The target is the HPr(Ser) kinase/phosphorylase N-terminal domain-containing protein from Clostridiales bacterium, whose sequence here may be one domain of it: MTVNKAINSLSLEIINLTDGDRNIDGGYTGDLLSWVMGKAFYGDAWITIMSNVNILAVSSLLDFSCIILAENVEISDELKAMAAQKGINLLRSEKSSYTLCTELGKLL
The starting binder is a nanobody, numbered sequentially along the chain: QVQLVESGGGLVQAGGSLRLSCAASGFTFSRNAMWWYRQAPGKEREWVAAINSRTGDTWYADSVKGRFTISRDNAKNTVYLQMNSLKPEDTAVYYCNVRLRPRPLVGYNYWGQGTQVTVSA

Computed backbone of the complex, before any changes:
């Protein structure tokens, strides 16, 4: 399962796409940065409603395959620009975190 | 099978330095982030430092930032923790850690047996 295939299967909005061929090794959902940093796995797709720039630092540490922002949360120009700068696949969906986890889990 | 073996701990006076090593085997070391944790008596295990596999970027807990340096040698499958300006509150068992997913829905944390660091006043 690649980021490109997940985009098509889940109808994800592309905010920044640096490497659509990146493999999705698993999934993680969480909205507390310290918890995510302590528990998530390398190559996970990260489903979250957090849209501050600090999510990009955590993504870089764990080398997430992508970030999927749930519930159509607002995205600042700064976040988008920094995602491009750091080479982070940043996606968005109107769906809830639960729905995204359920649908992504079926694809993995 | 995954193995992590920490070494380099010991007794040191406050202000001193130690260098910890963690020899890793049983997984693709160069493709995985590596972590150092510590656990003081009666406390929960806490994160100390991490190093990214692809870019080598490093991260530190606030309590050790500026004093500790994590590094890795992919040729030797080894991660290091250089600990400078040690304080009595750094006294703990230090563990290296890797998080692996053998399958997308199954994730495991792997720990070494730990190495004791004791910092005397």
């Amino acid at each position: 399962m690649t980021v490109n295939k997940a985009i098509n299967s889940l109808s994800l909005e592309i905010i920044n796409l640096t490497d659509g061929d990146r493999n999705i090794d698993g999934g993680y959902t969480g909205d507390l940065l310290s918890w995510v940093m302590g528990k998530a796995f390398y190559g996970d797709a990260w489903i979250t409603i957090m849209s501050n720039v600090n999510i990009l630092a955590v993504s870089s540490l764990l080398d997430f395959s992508c970030i999927i922002l749930a519930e159509n949360v607002e995205i600042s120009d700064e976040l988008k620009a920094m995602a491009a700068q750091k080479g982070i696949n940043l996606l968005r969906s109107e769906k809830s975190s639960y729905t995204l986890c359920t649908e992504l889990g079926k694809l993995l | 099978q995954v193995q992590l073996v920490e070494s380099g701990g010991g007794l040191v006076q406050a202000g001193g330095s130690l260098r910890l090593s963690c020899a890793a085997s049983g997984f693709t070391f160069s493709r995985n982030a590596m972590w150092w944790y510590r656990q003081a008596p009666g406390k929960e295990r806490e994160w100390v430092a991490a190093i990214n596999s692809r870019t080598g970027d490093t991260w530190y807990a606030d309590s050790v930032k500026g004093r500790f340096t994590i590094s890795r040698d992919n040729a030797k499958n080894t991660v290091y923790l250089q600990m400078n300006s040690l304080k009595p509150e750094d006294t703990a068992v230090y563990y290296c850690n890797v998080r692996l997913r053998p399958r997308p829905l199954v994730g495991y944390n792997y720990w070494g047996q730990g190495t004791q660091v004791t910092v005397s006043a």
The structures are computed models and every verdict on binding comes from a predicted score of the interface; nothing here is measured.

## Variant 1: CDR2 and CDR3

Variant R54->K + R101->T + Y108->E is annotated as strongly affinity-lowering, a prediction made against the starting design, our first parent. In the parent, R54 in CDR2 pairs with target D63. R101 in CDR3 forms a salt bridge with target D44, hydrogen-bonds to the backbone of G27 and lies against G26 and F41. Y108 only grazes F41. The variant's interface is not modelled reliably, so its new contacts cannot be read. One likely factor is that threonine has no charge to offer D44. The parent stays.

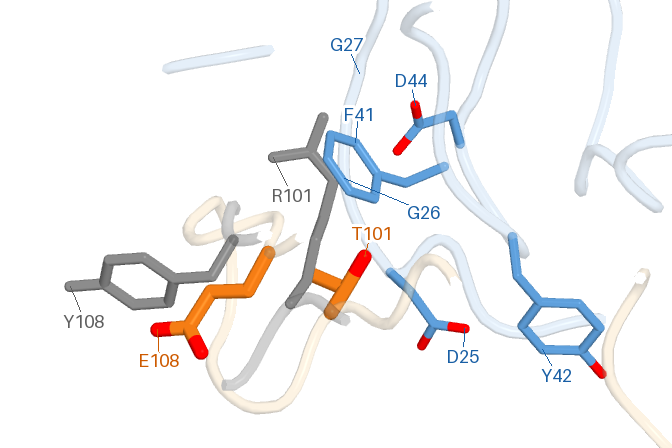
R101->T and Y108->E near target residues D25, G26, G27, F41, Y42 and D44, with the old side chains gray, the new ones orange and the target blue. Here and below, any dashes link polar atoms that lie close in one sampled model; only those that persist from model to model count as bonds in the text.

## Variant 2: CDR1 and CDR3

If W35->F + L100->D + G107->Y goes ahead, the parent is predicted to remain much the better binder of the target. W35 in CDR1 sits in a greasy patch made by target M37, L61 and L62. L100 and G107, both in CDR3, touch F41 only lightly. The model does not place the new side chains with confidence. Aspartate at 100 probably suits this spot poorly, since it sets a charge beside an aromatic ring, but the three changes cannot be separated. The parent is unchanged.

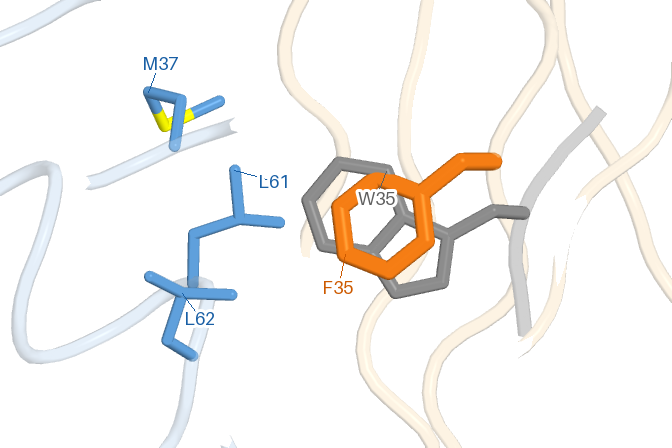
W35->F beside target residues M37, L61 and L62.

## Variant 3: CDR2 and CDR3

Predicted status of S53->H + R101->V: affinity greatly diminished versus the parent. S53 in CDR2 has only slight contact with target Y42, whereas R101 is the CDR3 arginine that pairs with D44 and reaches the backbone of G27. Neither replacement has a dependable position in the model. Valine is nonpolar and uncharged, so it presumably gives up the pairing with D44. What histidine does at 53 remains open. The parent stays.

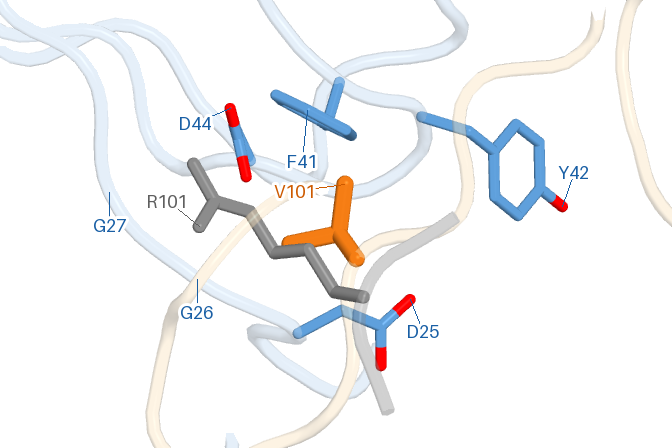
R101->V, with the variant laid onto the earlier design's pose, near target residues D25, G26, G27, F41, Y42 and D44.

## Variant 4: CDR1 and CDR3

Variant N32->R + G107->R is annotated as strongly affinity-enhancing, again as a prediction. In CDR1, N32 merely brushes target Y42; R32 hydrogen-bonds to it and rests against it. In CDR3, G107 has slight contact with F41; R107 lies against that ring and forms a salt bridge with D44. Elsewhere, W35, Y37 and W47 gain hydrogen bonds to the target backbone, while R54 loses its salt bridge with D63. Added positive charge near D44 is a plausible contributor, though neither arginine was tried alone. Both are carried forward in the new parent.

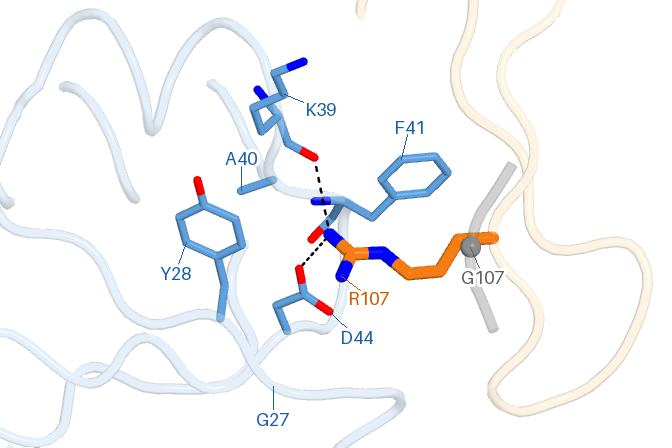
G107->R near target residues G27, Y28, K39, A40, F41 and D44.

## Variant 5: CDR1 and CDR2

If R32->V + W35->L + N52->Y goes ahead, the parent is expected to be far from matched as a binder of the target: the variant falls well short. In the parent, R32 holds Y42, W35 hydrogen-bonds to the backbone of M37 and lies against L62, and N52 in CDR2 hydrogen-bonds to the backbone of S60 and touches L61. None of the three replacements is confidently placed. Valine's side chain cannot hydrogen-bond to Y42, which may be part of the cost. The parent stays.

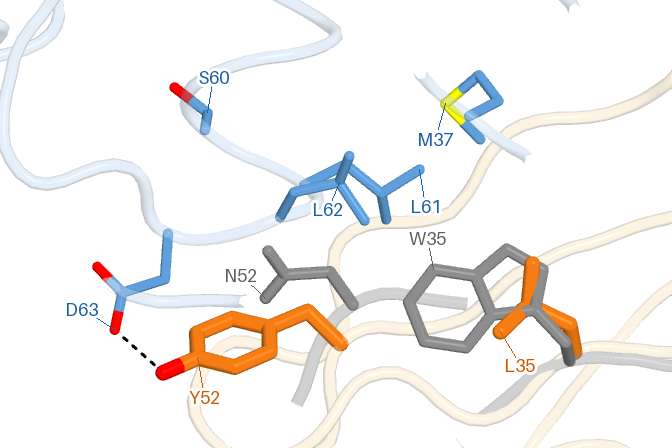
N52->Y and W35->L near target residues M37, S60, L61, L62 and D63.

## Variant 6: CDR3

Predicted status of R99->I + L105->Y: affinity greatly diminished versus the parent. R99 is a busy residue, hydrogen-bonding to the backbone of target M37, G38 and A40 and lying against G38 and F41. L105 nestles against D25 and L108. The model offers no trustworthy contacts for either new residue. Isoleucine has no side-chain group that can hydrogen-bond, so losing those backbone links is a reasonable suspect; the role of tyrosine at 105 is unresolved. The parent is unchanged.

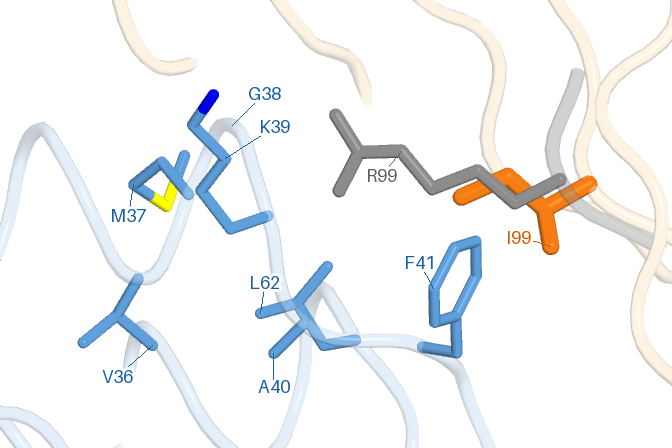
R99->I near target residues V36, M37, G38, K39, A40, F41 and L62.

## Variant 7: CDR1 and CDR2

Variant A33->L + W59->V is annotated as strongly affinity-lowering by prediction. A33 in CDR1 hardly meets target L61, and L33 does more, covering L61 and L62. W59 in CDR2 spreads over M37, N54, A57 and V58, but V59 reaches only M37 and L61. The backbone hydrogen bonds from W35, Y37 and W47 also vanish. Valine is much smaller than tryptophan, so the lost coverage probably outweighs what leucine adds. The parent stays.

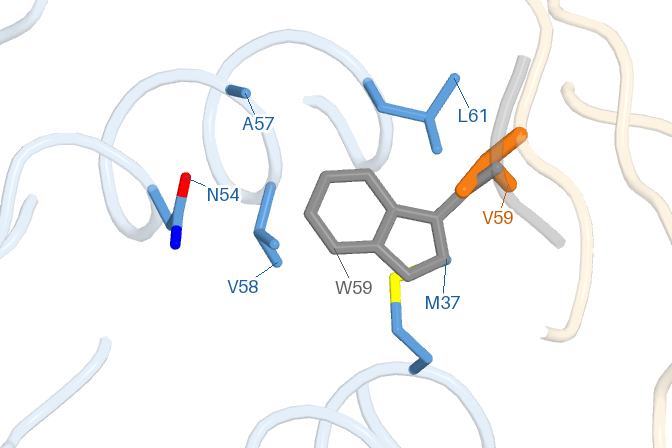
W59->V near target residues M37, N54, A57, V58 and L61.

## Variant 8: CDR2 and CDR3

If A50->N + W59->F + R107->H goes ahead, the parent is predicted to remain much the better binder of the target. A50 in CDR2 lightly touches target M37 and L61, W59 covers M37, N54, A57 and V58, and R107 in CDR3 pairs with D44 while resting on F41. The replacements are not confidently placed, so their contacts are unknown. Asparagine brings polarity to a nonpolar neighborhood, which may hurt, though any of the three could be responsible. The parent is unchanged.

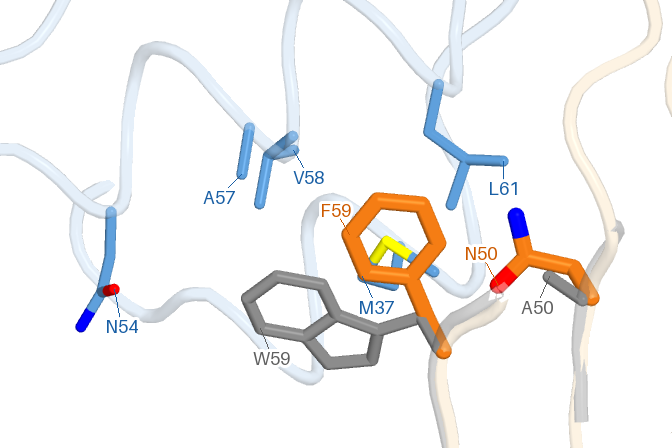
W59->F and A50->N, with the variant laid onto the earlier design's pose, near target residues M37, N54, A57, V58 and L61.

## Variant 9: CDR1 and CDR3

Predicted status of R32->A + R101->W: affinity greatly diminished versus the parent. A32 loses R32's hold on target Y42 altogether. In the parent, R101 forms a salt bridge with D44, and its side chain also hydrogen-bonds to the backbone of D25 and Y42. W101 still lies against D25, G26, F41 and Y42 and keeps a hydrogen bond to the backbone of Y42, but the salt bridge is gone. Broad aromatic contact apparently does not make up for the missing charges. The parent stays.

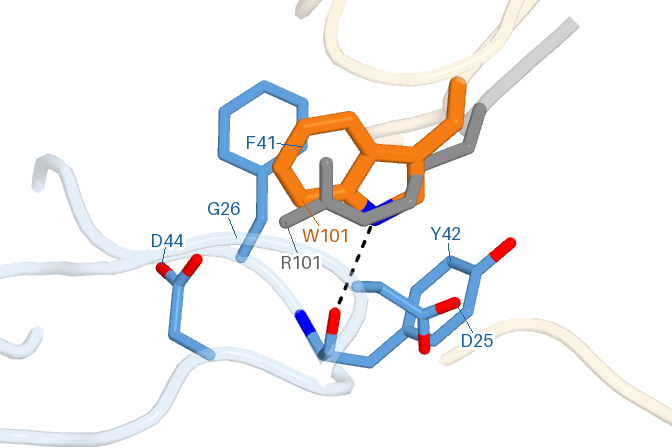
R101->W near target residues D25, G26, F41, Y42 and D44.

## Variant 10: CDR1 and CDR3

Variant R32->V + L100->I + R101->W is annotated as strongly affinity-lowering, as a prediction. The parent's R32 binds Y42, its L100 makes light contact with F41 and Y42, and its R101 pairs with D44. Here the model gives no reliable view of the new side chains. Two positive charges disappear from a region that includes target D25 and D44, a likely handicap. L100->I keeps a nonpolar residue of similar size, but its own effect is hidden by the other two changes. The parent is unchanged.

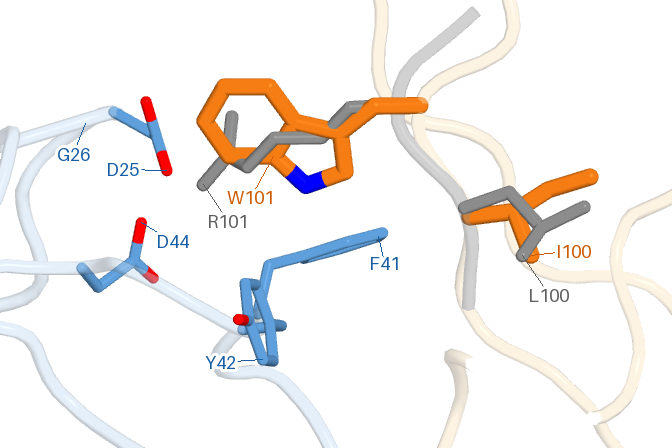
R101->W and L100->I near target residues D25, G26, F41, Y42 and D44.

## Variant 11: CDR3

If L100->F + R101->Y + R107->S goes ahead, the parent is predicted to remain much the better binder of the target. Both arginines form salt bridges with target D44 in the parent; L100 only skims F41 and Y42. The new side chains have no dependable placement. Tyrosine and serine are both uncharged, so D44 probably loses both partners at once. Whether phenylalanine helps or harms at 100 cannot be told from this variant. The parent stays.

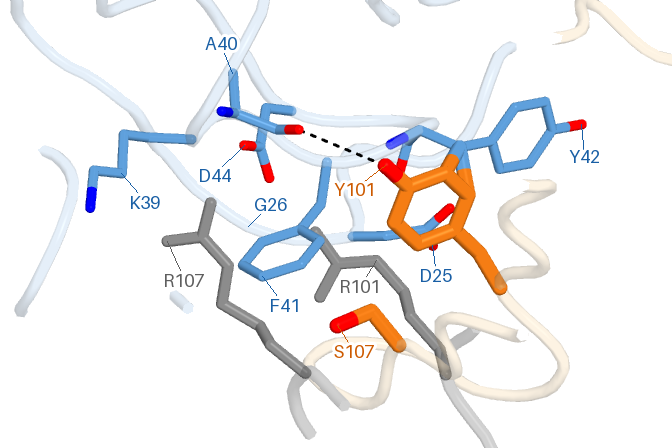
R101->Y and R107->S near target residues D25, G26, K39, A40, F41, Y42 and D44.

## Variant 12: CDR2 and CDR3

Predicted status of I51->Y + L100->Y + Y108->G: affinity greatly diminished versus the parent. Position 51 in CDR2 has no lasting target contact before or after. Y100 keeps a light touch on target F41 but leaves Y42, and G108 grazes F41 much as Y108 does. Elsewhere, R54 regains its salt bridge with D63, while W35 loses its hydrogen bond to the backbone of M37 and N109 leaves F41. These modest shifts do not explain so large a drop. The parent is unchanged.

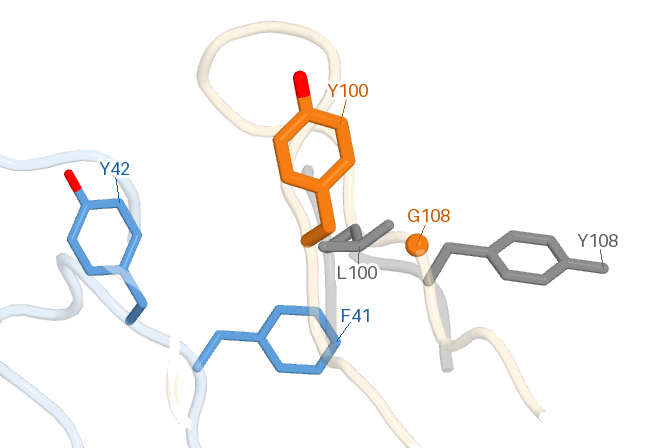
L100->Y and Y108->G near target residues F41 and Y42.

## Variant 13: CDR1, CDR2 and CDR3

Variant A33->I + T58->A + L100->V is annotated as affinity-enhancing, a plain predicted gain. A33 barely meets target L61, while I33 settles against L62. A58 in CDR2 makes slight contact with L61 where T58 makes none, and V100 has the same light contacts as L100. There are losses too: N52's hydrogen bond to the backbone of S60 and R107's salt bridge with D44 are absent. The larger nonpolar side chain at 33 plausibly helps, but the gain belongs to the set. All three changes are carried into the new parent.

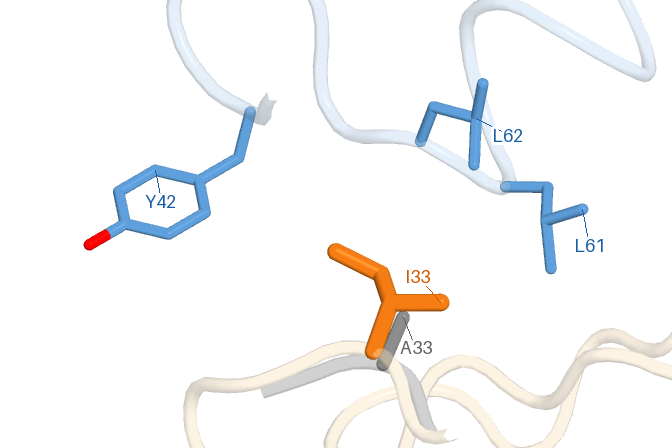
A33->I near target residues Y42, L61 and L62.

## Variant 14: CDR1 and CDR3

If W35->I + P104->D + N109->Q goes ahead, the parent is predicted to remain much the better binder of the target. W35 hydrogen-bonds to the backbone of target M37 and rests on L62, P104 lies against D25, and N109 against F41. All three replacements lose steady contact with the target. R54 and R107 regain salt bridges with D63 and D44, evidently without rescuing the design. Aspartate at 104 probably repels D25, as both are negatively charged. The parent stays.

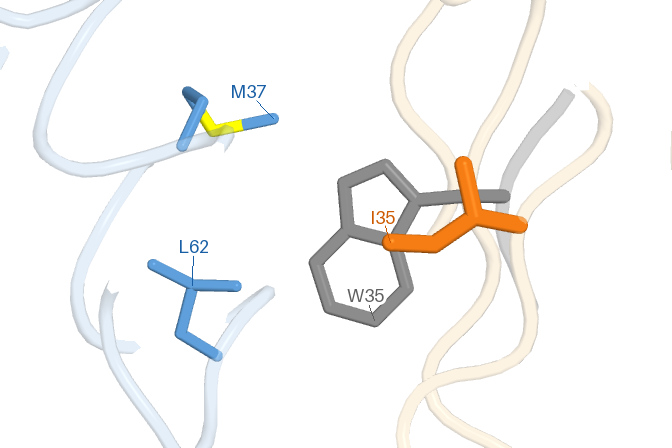
W35->I near target residues M37 and L62.

## Variant 15: CDR1 and CDR3

Predicted status of R32->L + I33->L + Y108->D: affinity greatly diminished versus the parent. L32 has no steady target contact, so R32's hydrogen bond to Y42 is lost. L33 keeps I33's contact with L62 and adds Y42, while D108 still only grazes F41. Nearby, R31 moves onto Y42, but R101 leaves F41 and P104 leaves D25. Leucine's inability to hydrogen-bond through its side chain may matter at 32; the shares of the other two changes are unclear. The parent is unchanged.

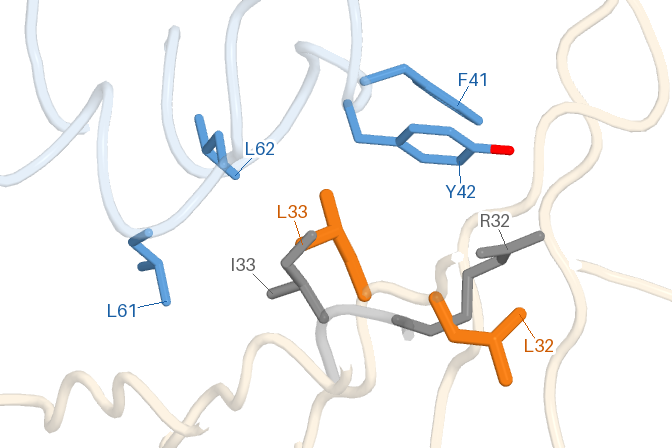
I33->L and R32->L near target residues F41, Y42, L61 and L62.

## Variant 16: CDR1 and CDR3

Variant W35->Y + R99->K is annotated as affinity-enhancing, a plain predicted gain. Y35 stays against target L62 but gives up W35's hydrogen bond to the backbone of M37. K99 keeps one of R99's three backbone partners, G38, and lies against K39 and F41. Around them, Y37 and W47 come to rest on G38, and D57 on L61. Lysine does preserve the positive charge at 99, yet the contact changes are mixed and do not clearly explain the gain. Both changes are carried into the new parent.

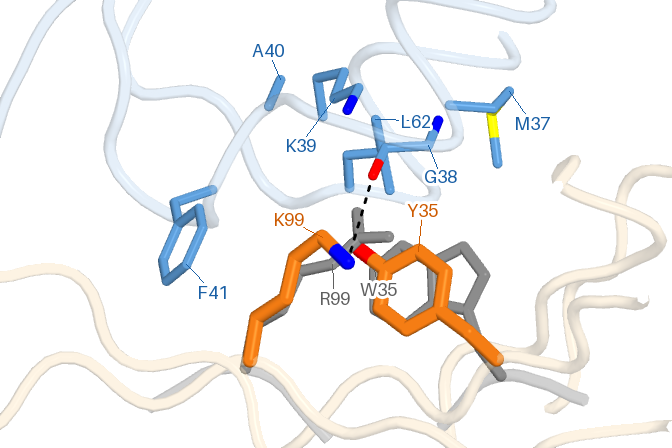
R99->K and W35->Y near target residues M37, G38, K39, A40, F41 and L62.

## Variant 17: CDR1 and CDR2

If Y35->T + D57->S goes ahead, the parent is predicted to remain much the better binder of the target. T35 loses Y35's contact with target L62, and S57 touches L61 more faintly than D57 does. Y37 also drops its hydrogen bond to the backbone of G38, though W59 gains L61. Threonine is small and lacks an aromatic ring, so it probably leaves the space beside L62 poorly filled. The parent stays.

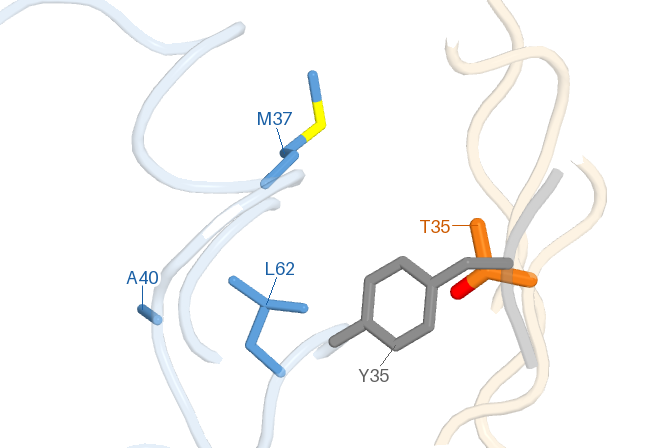
Y35->T near target residues M37, A40 and L62.

## Variant 18: CDR3

Predicted status of L105->I + R107->Y + Y108->R: affinity greatly diminished versus the parent. I105 keeps L105's contacts, a backbone-to-backbone hydrogen bond with target D25 and packing against L108. Y107 stays on F41 but loses R107's salt bridge with D44 and its hydrogen bond to the backbone of G27. R108 grazes F41 as Y108 does. The uncharged tyrosine cannot replace arginine's pairing with D44, a likely part of the loss. The parent is unchanged.

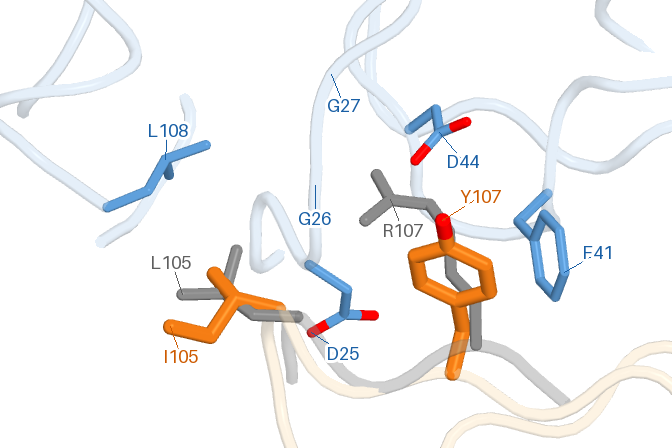
R107->Y and L105->I near target residues D25, G26, G27, F41, D44 and L108.

## The final design

The overall best is the parent produced by W35->Y + R99->K, predicted to be far better than the starting design. It also carries N32->R, A33->I, T58->A, L100->V and G107->R: QVQLVESGGGLVQAGGSLRLSCAASGFTFSRRIMYWYRQAPGKEREWVAAINSRTGDAWYADSVKGRFTISRDNAKNTVYLQMNSLKPEDTAVYYCNVKVRPRPLVRYNYWGQGTQVTVSA

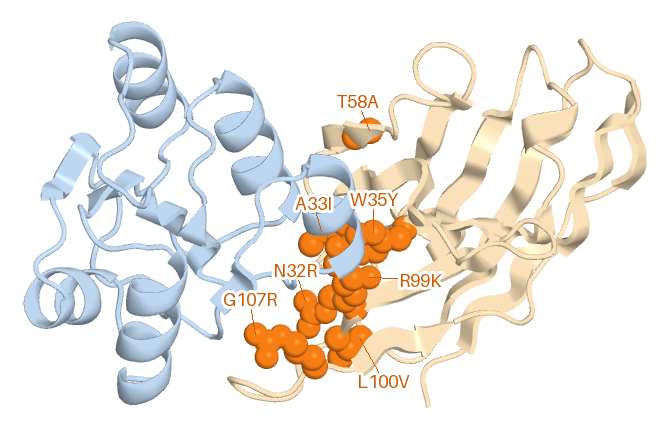
The whole final complex, with the target pale blue, the binder pale orange and the side chains that differ from the start shown as orange spheres.

## What this target wants from a binder

The predictions favor two kinds of chemistry. Around target D25, F41, Y42 and D44, they favor positive, hydrogen-bonding side chains. Keep arginine at 101: threonine, valine, tryptophan and tyrosine all appear in much weaker variants. Keep it at 32 and 107 too, where every later replacement accompanies a large predicted loss. The 107 salt bridge is missing from one improved model, however, so it is not the whole story. At 99, lysine is accepted alongside W35->Y, whereas isoleucine appears in a failed pair.

Against M37, L61 and L62, the predictions favor well-fitted nonpolar and aromatic side chains: isoleucine at 33, tyrosine at 35 and tryptophan at 59. Shape seems to matter as well as greasiness, since variants with leucine at 33 or phenylalanine at 35 or 59 do poorly. Valine at 100 belongs to an improved set, and proline at 104 and asparagine at 109 are best left alone.

Avoid removing positive charge near D44, placing negative charge near D25 or F41, and trimming the large side chains at 35 and 59. Every variant combines changes, so these are patterns shared across sets, not proven effects of single residues.